# Editing a nanobody against a Campylobacterales peptidase-domain protein

The target is a peptidase C-terminal archaeal/bacterial domain-containing protein from a Campylobacterales bacterium.

Target: MRNLKQAGYNYMSTRGTLLKRGHYKTFKVFFYKGNSYAIFGTGDKSVKDLDVQVYDKDWNVVAEDYANSGPIYAVQVSPEQTGVFYVRTSMYDGKGYFFQTIGWK

Starting nanobody, numbered sequentially: QVQLQESGGGLVQPGGSLRLSCAASGSNLDIGLMGWYRQAPGKQRELVAAIYSFGSTYYADSVKGRFTISRDNAKNTVYLQMNSLKPEDTAVYYCTAFNFGGNRWYWGQGTQVTVSS

Structure prediction before any mutation:
């Protein structure tokens, strides 16, 4: 996460929780129009497949990562409006702890 | 549009080493994550290693201590150094990359690695 500044990102957050197969966790975040947000996820050794969706305040999908089958995900959001967004991480296969890091530039 | 080109696969004896390379080319490149999956016959594709543009890495437990992933951001190229190879490492290795310049994953064609005595 300290390496985010070396790649040109300002650090925003690191969050995580334990998930079981078939469950999800939604994190509420506040994004500013004009910024580009990078959202990265990584599961621990017991995680096999994580998926991510990002929703705007009206619960429209604005970005998602279903194409990568594995314990990692990545997605970028350039918000059309400043406001609340929701980042949903789903445990499609496996179980365990995951970490989500958000940076912006 | 982004293309990934793998190289470096081949046949090697157990205990040997190989270095895989994967170069990304195209327009609007902003590669946030690069990595390697592998698929052995009759098995599901599995993530072997990944490296973020900011240098953080992931390794499958089965390869920790033997494989090293690195990237050259200027060349948009990822490398997988595979040491102490075992027959169970035999698979087609696929490069993958996530390009923020379209929010899309890209995949290479795959390169065969065969570890056999």
């Amino acid at each position: 996460m300290r390496n985010l500044k070396q790649a040109g990102y300002n650090y925003m957050s690191t969050r995580g929780t334990l998930l079981k197969r078939g469950h999800y966790k939604t994190f509420k975040v506040f994004f500013y129009k004009g910024n580009s947000y990078a959202i990265f996820g990584t599961g621990d050794k017991s995680v096999k497949d994580l998926d991510v969706q990002v929703y705007d305040k009206d619960w429209n999908v604005v970005a998602e990562d279903y194409a990568n089958s594995g314990p990692i995900y990545a997605v970028q959001v350039s918000p059309e409006q400043t406001g609340v967004f929701y980042v949903r991480t789903s445990m499609y296969d496996g179980k365990g702890y995951f970490f989500q890091t958000i940076g912006w530039k | 549009q982004v293309q990934l080109q793998e190289s470096g696969g081949g046949l090697v004896q157990p205990g040997g080493s190989l270095r895989l390379s994967c170069a990304a080319s195209g327009s609007n490149l902003d590669i946030g994550l690069m990595g390697w999956y592998r698929q052995a016959p009759g098995k599901q594709r599995e993530l072997v290693a990944a490296i973020y543009s900011f240098g953080s890495t992931y390794y499958a437990d089965s390869v920790k201590g033997r494989f090293t992933i690195s990237r050259d951001n200027a060349k948009n190229t990822v490398y997988l150094q595979m040491n102490s190879l075992k027959p169970e490492d035999t698979a087609v290795y696929y490069c993958t990359a996530f390009n923020f310049g379209g929010n899309r994953w890209y995949w290479g064609q795959g390169t065969q690695v065969t570890v056999s005595s």

All structures and effects on binding here are computed predictions, not measurements.

## Mutant 1: G32A

G32A versus the starting design, in predicted binding: advantage to the mutant, which becomes the incumbent. CDR1's Gly32 only grazes the target's Phe40, while alanine rests against it. The added methyl probably supplies nonpolar contact, although binder Asp30 loses its salt bridge to target Lys105.

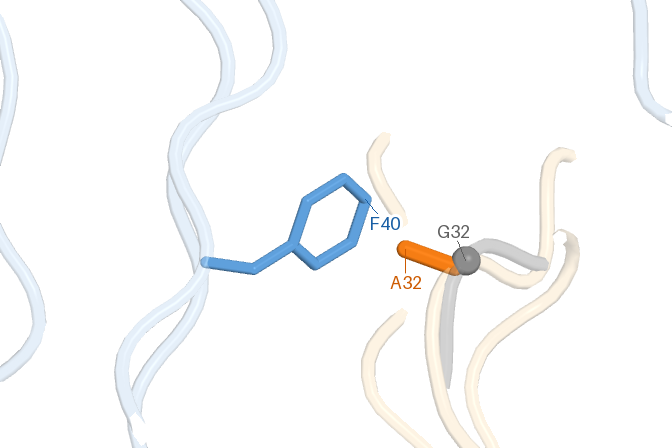
G32A beside target Phe40, with the old side chain gray, the new one orange and target residues blue. Throughout, dashed lines are the polar contacts of just the one model drawn; the text counts only contacts that most of the models share.

## Mutant 2: L33V, F98W

For binding, L33V with F98W is predicted to be highly beneficial, and both carry forward. Binder residue 33 trades the target's Ile72 for Phe40. In CDR3, Trp98 keeps phenylalanine's contacts with target Ala74 and Val75, adds Phe40 and Gln76, and hydrogen-bonds to the Ala74 backbone. Asp30's salt bridge returns. The two edits' shares are unresolved.

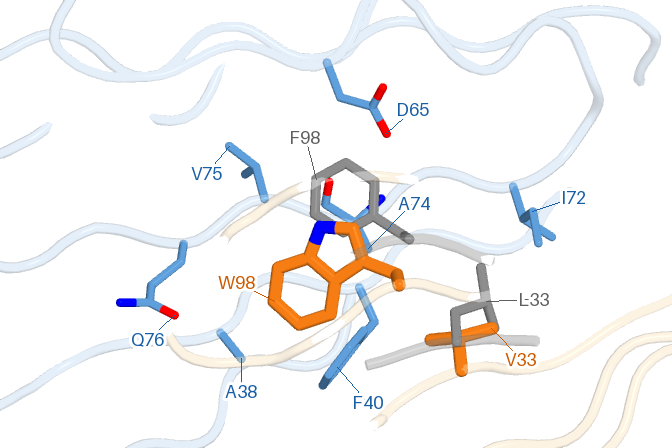
F98W and L33V near target Phe40, Ile72, Ala74, Val75 and Gln76.

## Mutant 3: S56R

When S56R enters the incumbent, predicted binding is essentially unchanged, so the edit is not kept. CDR2's Ser56 has no steady partner, whereas arginine hydrogen-bonds to target Thr42 and Thr101. Desolvating and ordering this long side chain may offset the gain.

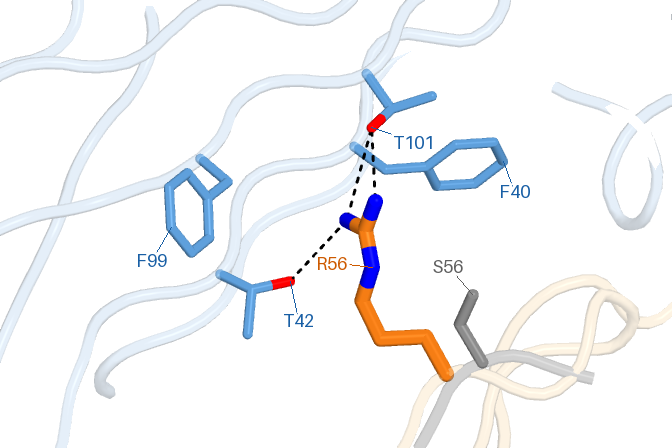
S56R with target Phe40, Thr42, Phe99 and Thr101.

## Mutant 4: W98Y, W105Y

If the binder takes on W98Y and W105Y, its engagement is expected to be severely impaired. Tyr98 retains only target Ala74, without the backbone hydrogen bond. Tyr105 touches target Ala67, giving up tryptophan's bond to Asp65 and contacts with Asn68, Ile72 and Ala74. The smaller rings seem to cover this surface poorly.

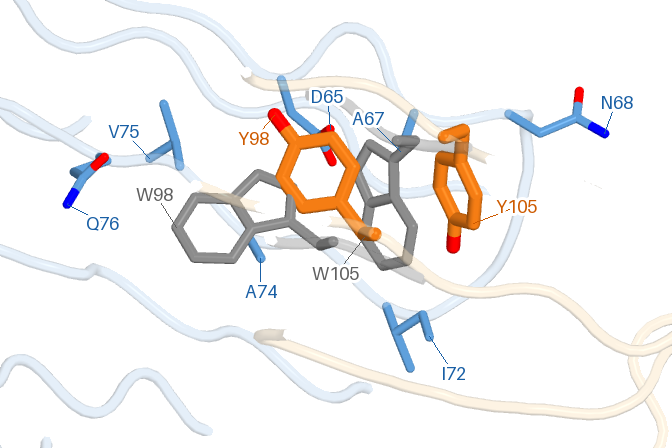
W98Y and W105Y near target Asp65, Ala67, Asn68 and Ala74.

## Mutant 5: N103I

N103I versus the incumbent, in predicted binding: a large advantage to the incumbent. CDR3's Asn103 lies against target Val75 and Gln76 and hydrogen-bonds to the latter's backbone. The mutant cannot be placed reliably, perhaps because isoleucine's branched, nonpolar side chain cannot make that bond.

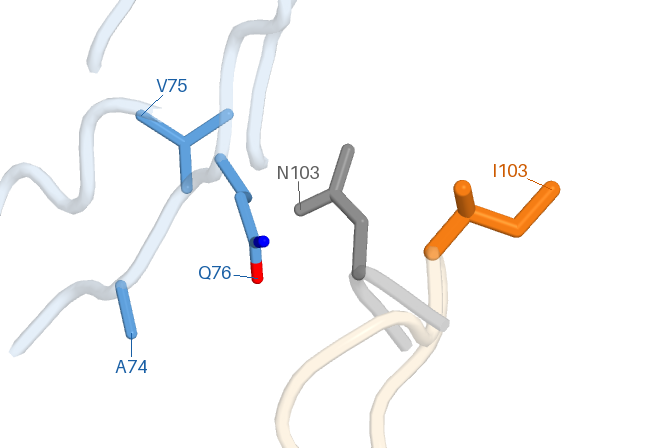
N103I beside target Ala74, Val75 and Gln76.

## Mutant 6: S53W

For binding, S53W is predicted to be detrimental. CDR2's Ser53 brushes target Ala7 and Tyr9, while tryptophan presses against both, plus Leu4 and Phe40. These richer contacts do not explain the loss.

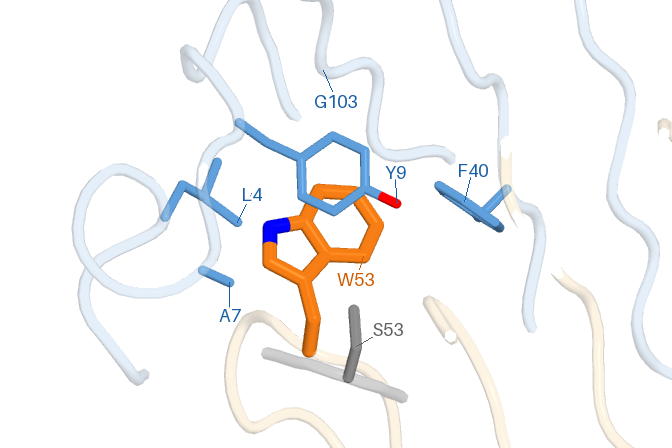
S53W among target Leu4, Ala7, Tyr9 and Phe40.

## Mutant 7: Y52F, S56R, G101H

When Y52F, S56R and G101H are introduced, predicted binding improves, giving a new incumbent. Phe52 stays against target Phe40 but lacks tyrosine's hydrogen bond to Thr42. Arg56 now lies along target Thr42 and Phe99 and bonds to Thr101. His101 has no steady partner; Gly101's backbone bond to target Gln76 passes to binder Phe100.

Since S56R alone was neutral, removing the neighboring hydroxyl may help arginine settle, but the gain belongs to the set.

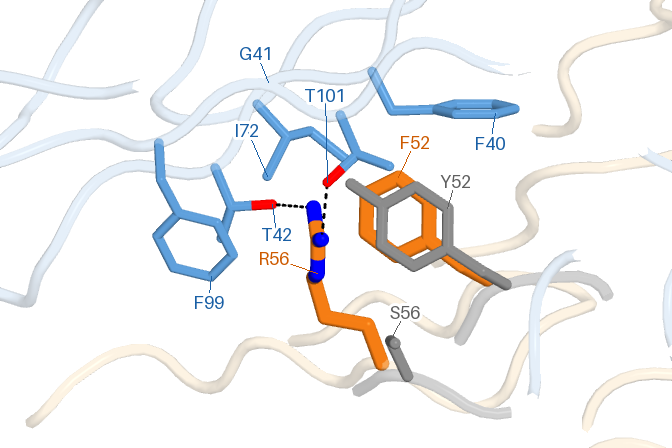
Y52F and S56R near target Phe40, Thr42, Phe99 and Thr101.

## Mutant 8: S53Y, F54P, Y58F

With S53Y, F54P and Y58F in CDR2, engagement will likely be greatly impaired. Tyr53 gains a hydrogen bond to the target's Tyr9 backbone, but Pro54 abandons Asn3, Leu4 and Phe40. Phe58 keeps target Thr42 while losing Pro71 and Ile72. Binder Trp98 also loses its backbone partner, suggesting disruption beyond the edited loop.

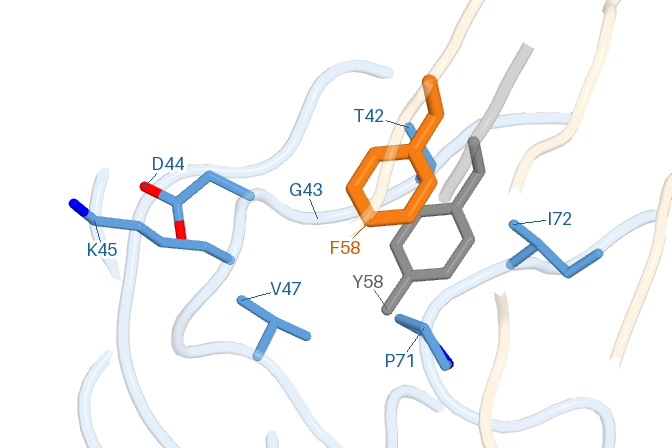
Y58F near target Thr42, Pro71 and Ile72.

## Mutant 9: F54Y, W98I, F100V

F54Y, W98I and F100V versus the incumbent, in predicted binding: the incumbent wins by far. No dependable arrangement emerges. The incumbent's Phe100 spans target Tyr9, Ser36, Ala38, Gln76 and Lys105. Shrinking it and Trp98 plausibly removes too much contact surface, though Tyr54 may contribute.

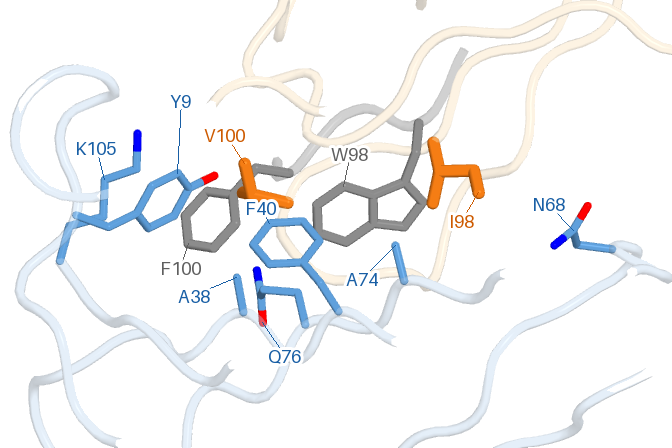
F100V and W98I overlaid on the incumbent's pose, near target Tyr9, Ala38, Phe40 and Gln76.

## Mutant 10: W98F

For binding, W98F is predicted to be detrimental. Phenylalanine keeps target Ala74 and Val75 but loses Phe40, Gln76 and the bond to Ala74's backbone. This isolated reversal suggests that tryptophan's breadth and ring NH matter, consistent with the tyrosine and isoleucine mutants.

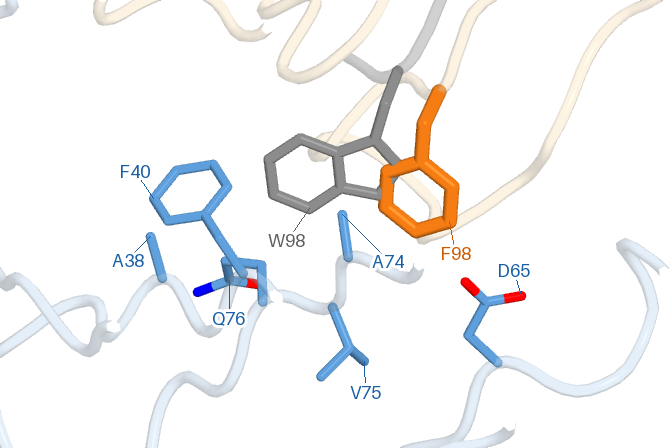
W98F with target Phe40, Ala74, Val75 and Gln76.

## Mutant 11: D30N, S53Y, Y58K

When D30N, S53Y and Y58K are introduced, predicted binding weakens sharply. Asn30 exchanges the salt bridge to target Lys105 for a hydrogen bond to Tyr9, and Tyr53 meets Ala7. Lys58 bonds to the target backbone at Gly43 and Asp44 but leaves Thr42 and Ile72. The new polar contacts apparently cannot cover the losses.

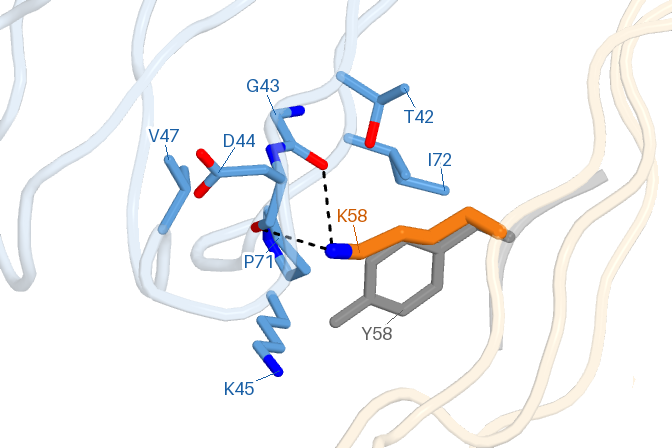
Y58K near target Thr42, Gly43, Asp44, Pro71 and Ile72.

## Mutant 12: R56T, N103S, W105R

If the binder adopts R56T, N103S and W105R, its engagement is expected to suffer badly. Its position becomes uncertain, so new contacts are unknown. Threonine and serine may be too short to reach target Thr101 and Gln76, respectively, and arginine lacks the ring that covered Asp65 and Asn68.

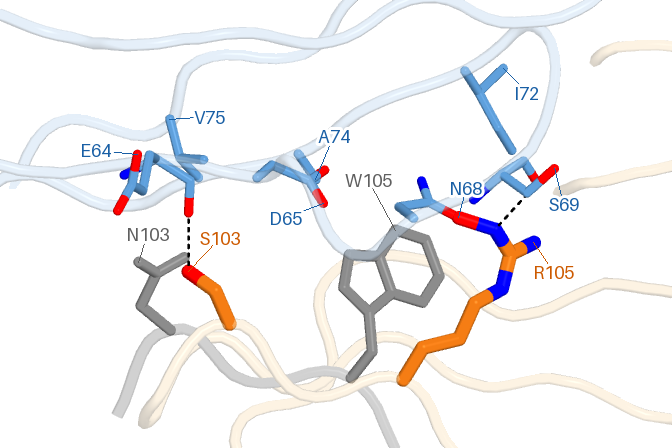
W105R and N103S near target Asp65, Asn68 and Val75.

## Mutant 13: D30R, F100L, N103V

D30R, F100L and N103V versus the incumbent, in predicted binding: the incumbent is far ahead. The mutant has no trustworthy placement. Arg30 could repel target Lys105, Leu100 offers less surface than phenylalanine, and Val103 lacks a hydrogen-bonding side chain. Any of these could be responsible.

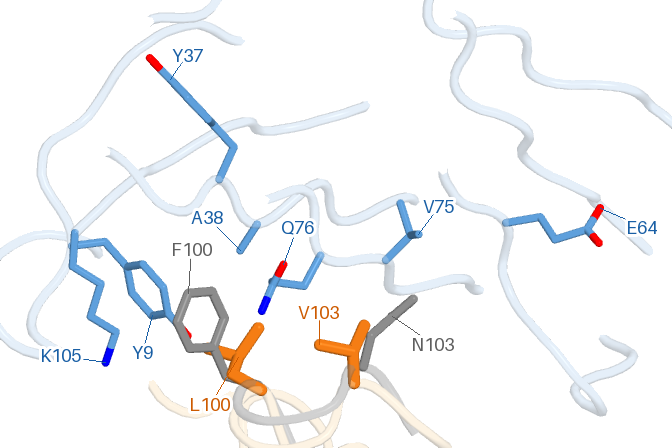
F100L and N103V overlaid on the incumbent's pose, near target Tyr9, Ala38, Val75 and Gln76.

## Mutant 14: F54Q, R56G, Y58L

For binding, combining F54Q, R56G and Y58L is predicted to be highly detrimental. The complex is too uncertain to assign contacts. CDR2 loses two rings and its arginine, probably leaving target Leu4, Phe40, Thr42 and Pro71 poorly covered.

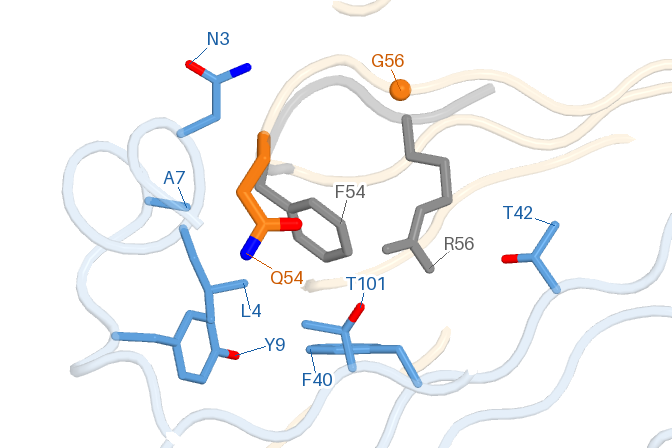
F54Q and R56G overlaid on the incumbent's pose, near target Leu4, Phe40, Thr42 and Thr101.

## Mutant 15: S53T, F54S, Y58W

When S53T, F54S and Y58W are introduced, predicted binding drops steeply. Thr53 sits closer against target Ala7 and Tyr9, but Ser54 holds only Asn3, leaving Leu4 and Phe40. Trp58 bonds to the target's Gly43 backbone and keeps Pro71 while losing Thr42 and Ile72. Lost nonpolar contact is a plausible cause.

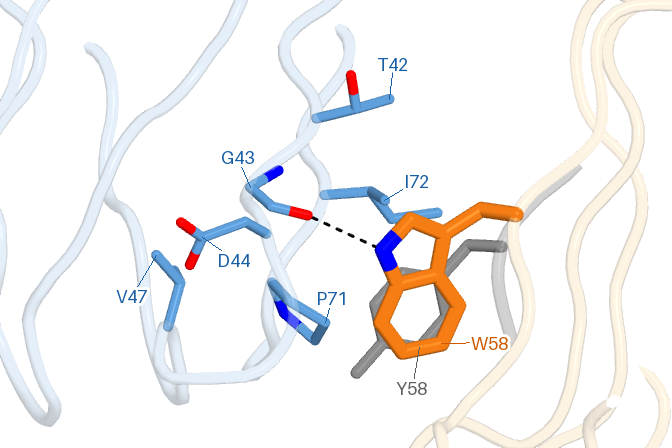
Y58W near target Thr42, Gly43, Pro71 and Ile72.

## Mutant 16: V33W

If the binder takes on V33W, its engagement will likely be heavily impaired. Residue 33 switches from target Phe40 to Ile72, while binder Trp98 and Phe100 lose hydrogen bonds to target Ala74 and Gln76. The bulky ring may displace CDR3.

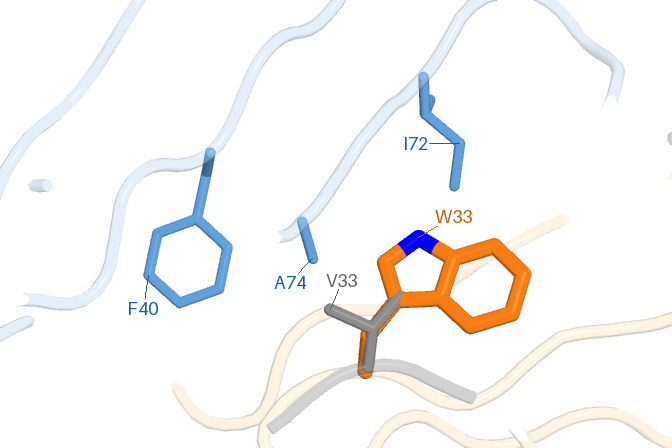
V33W with target Phe40, Ile72 and Ala74.

## What this target wants

The best design is mutant 7, carrying G32A, L33V, Y52F, S56R, F98W and G101H. It has a confidently modelled interface and is predicted to bind far better than the start.

Final nanobody: QVQLQESGGGLVQPGGSLRLSCAASGSNLDIAVMGWYRQAPGKQRELVAAIFSFGRTYYADSVKGRFTISRDNAKNTVYLQMNSLKPEDTAVYYCTAWNFHGNRWYWGQGTQVTVSS

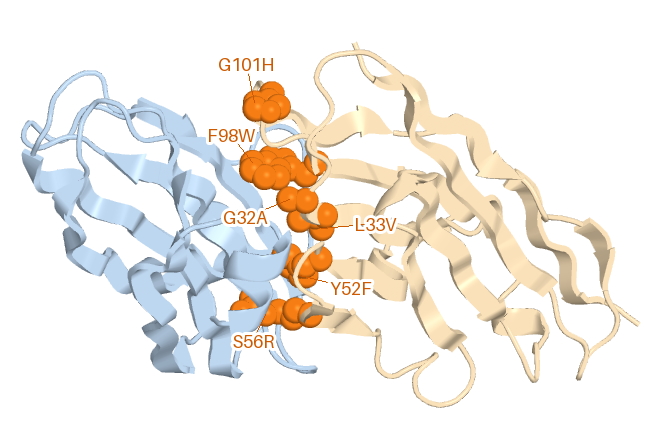
The final complex, with the target pale blue, the binder pale orange and side chains differing from the start as orange spheres.

The predictions favor surrounding target Phe40 with nonpolar side chains: small Ala32 and Val33, and aromatic Phe52, Phe54 and Trp98. Tryptophan at 98 also bonds to the target's Ala74 backbone, and asparagine at 103 to that of Gln76. Single edits support both choices.

Evidence from combined edits favors keeping the binder's Phe100 by target Tyr9 and Ala38, Trp105 by Asp65, Tyr58 by Pro71 and Ile72, and acidic Asp30 opposite Lys105. Arg56 accompanies a gain only alongside Phe52 and His101. Framework Tyr37, Leu47 and Asp61 also touch the target but are untested.

The predictions argue against bulky rings at binder positions 33 and 53, nonpolar replacements at 103, smaller side chains at 98, and trading aromatic contact for extra hydrogen bonds.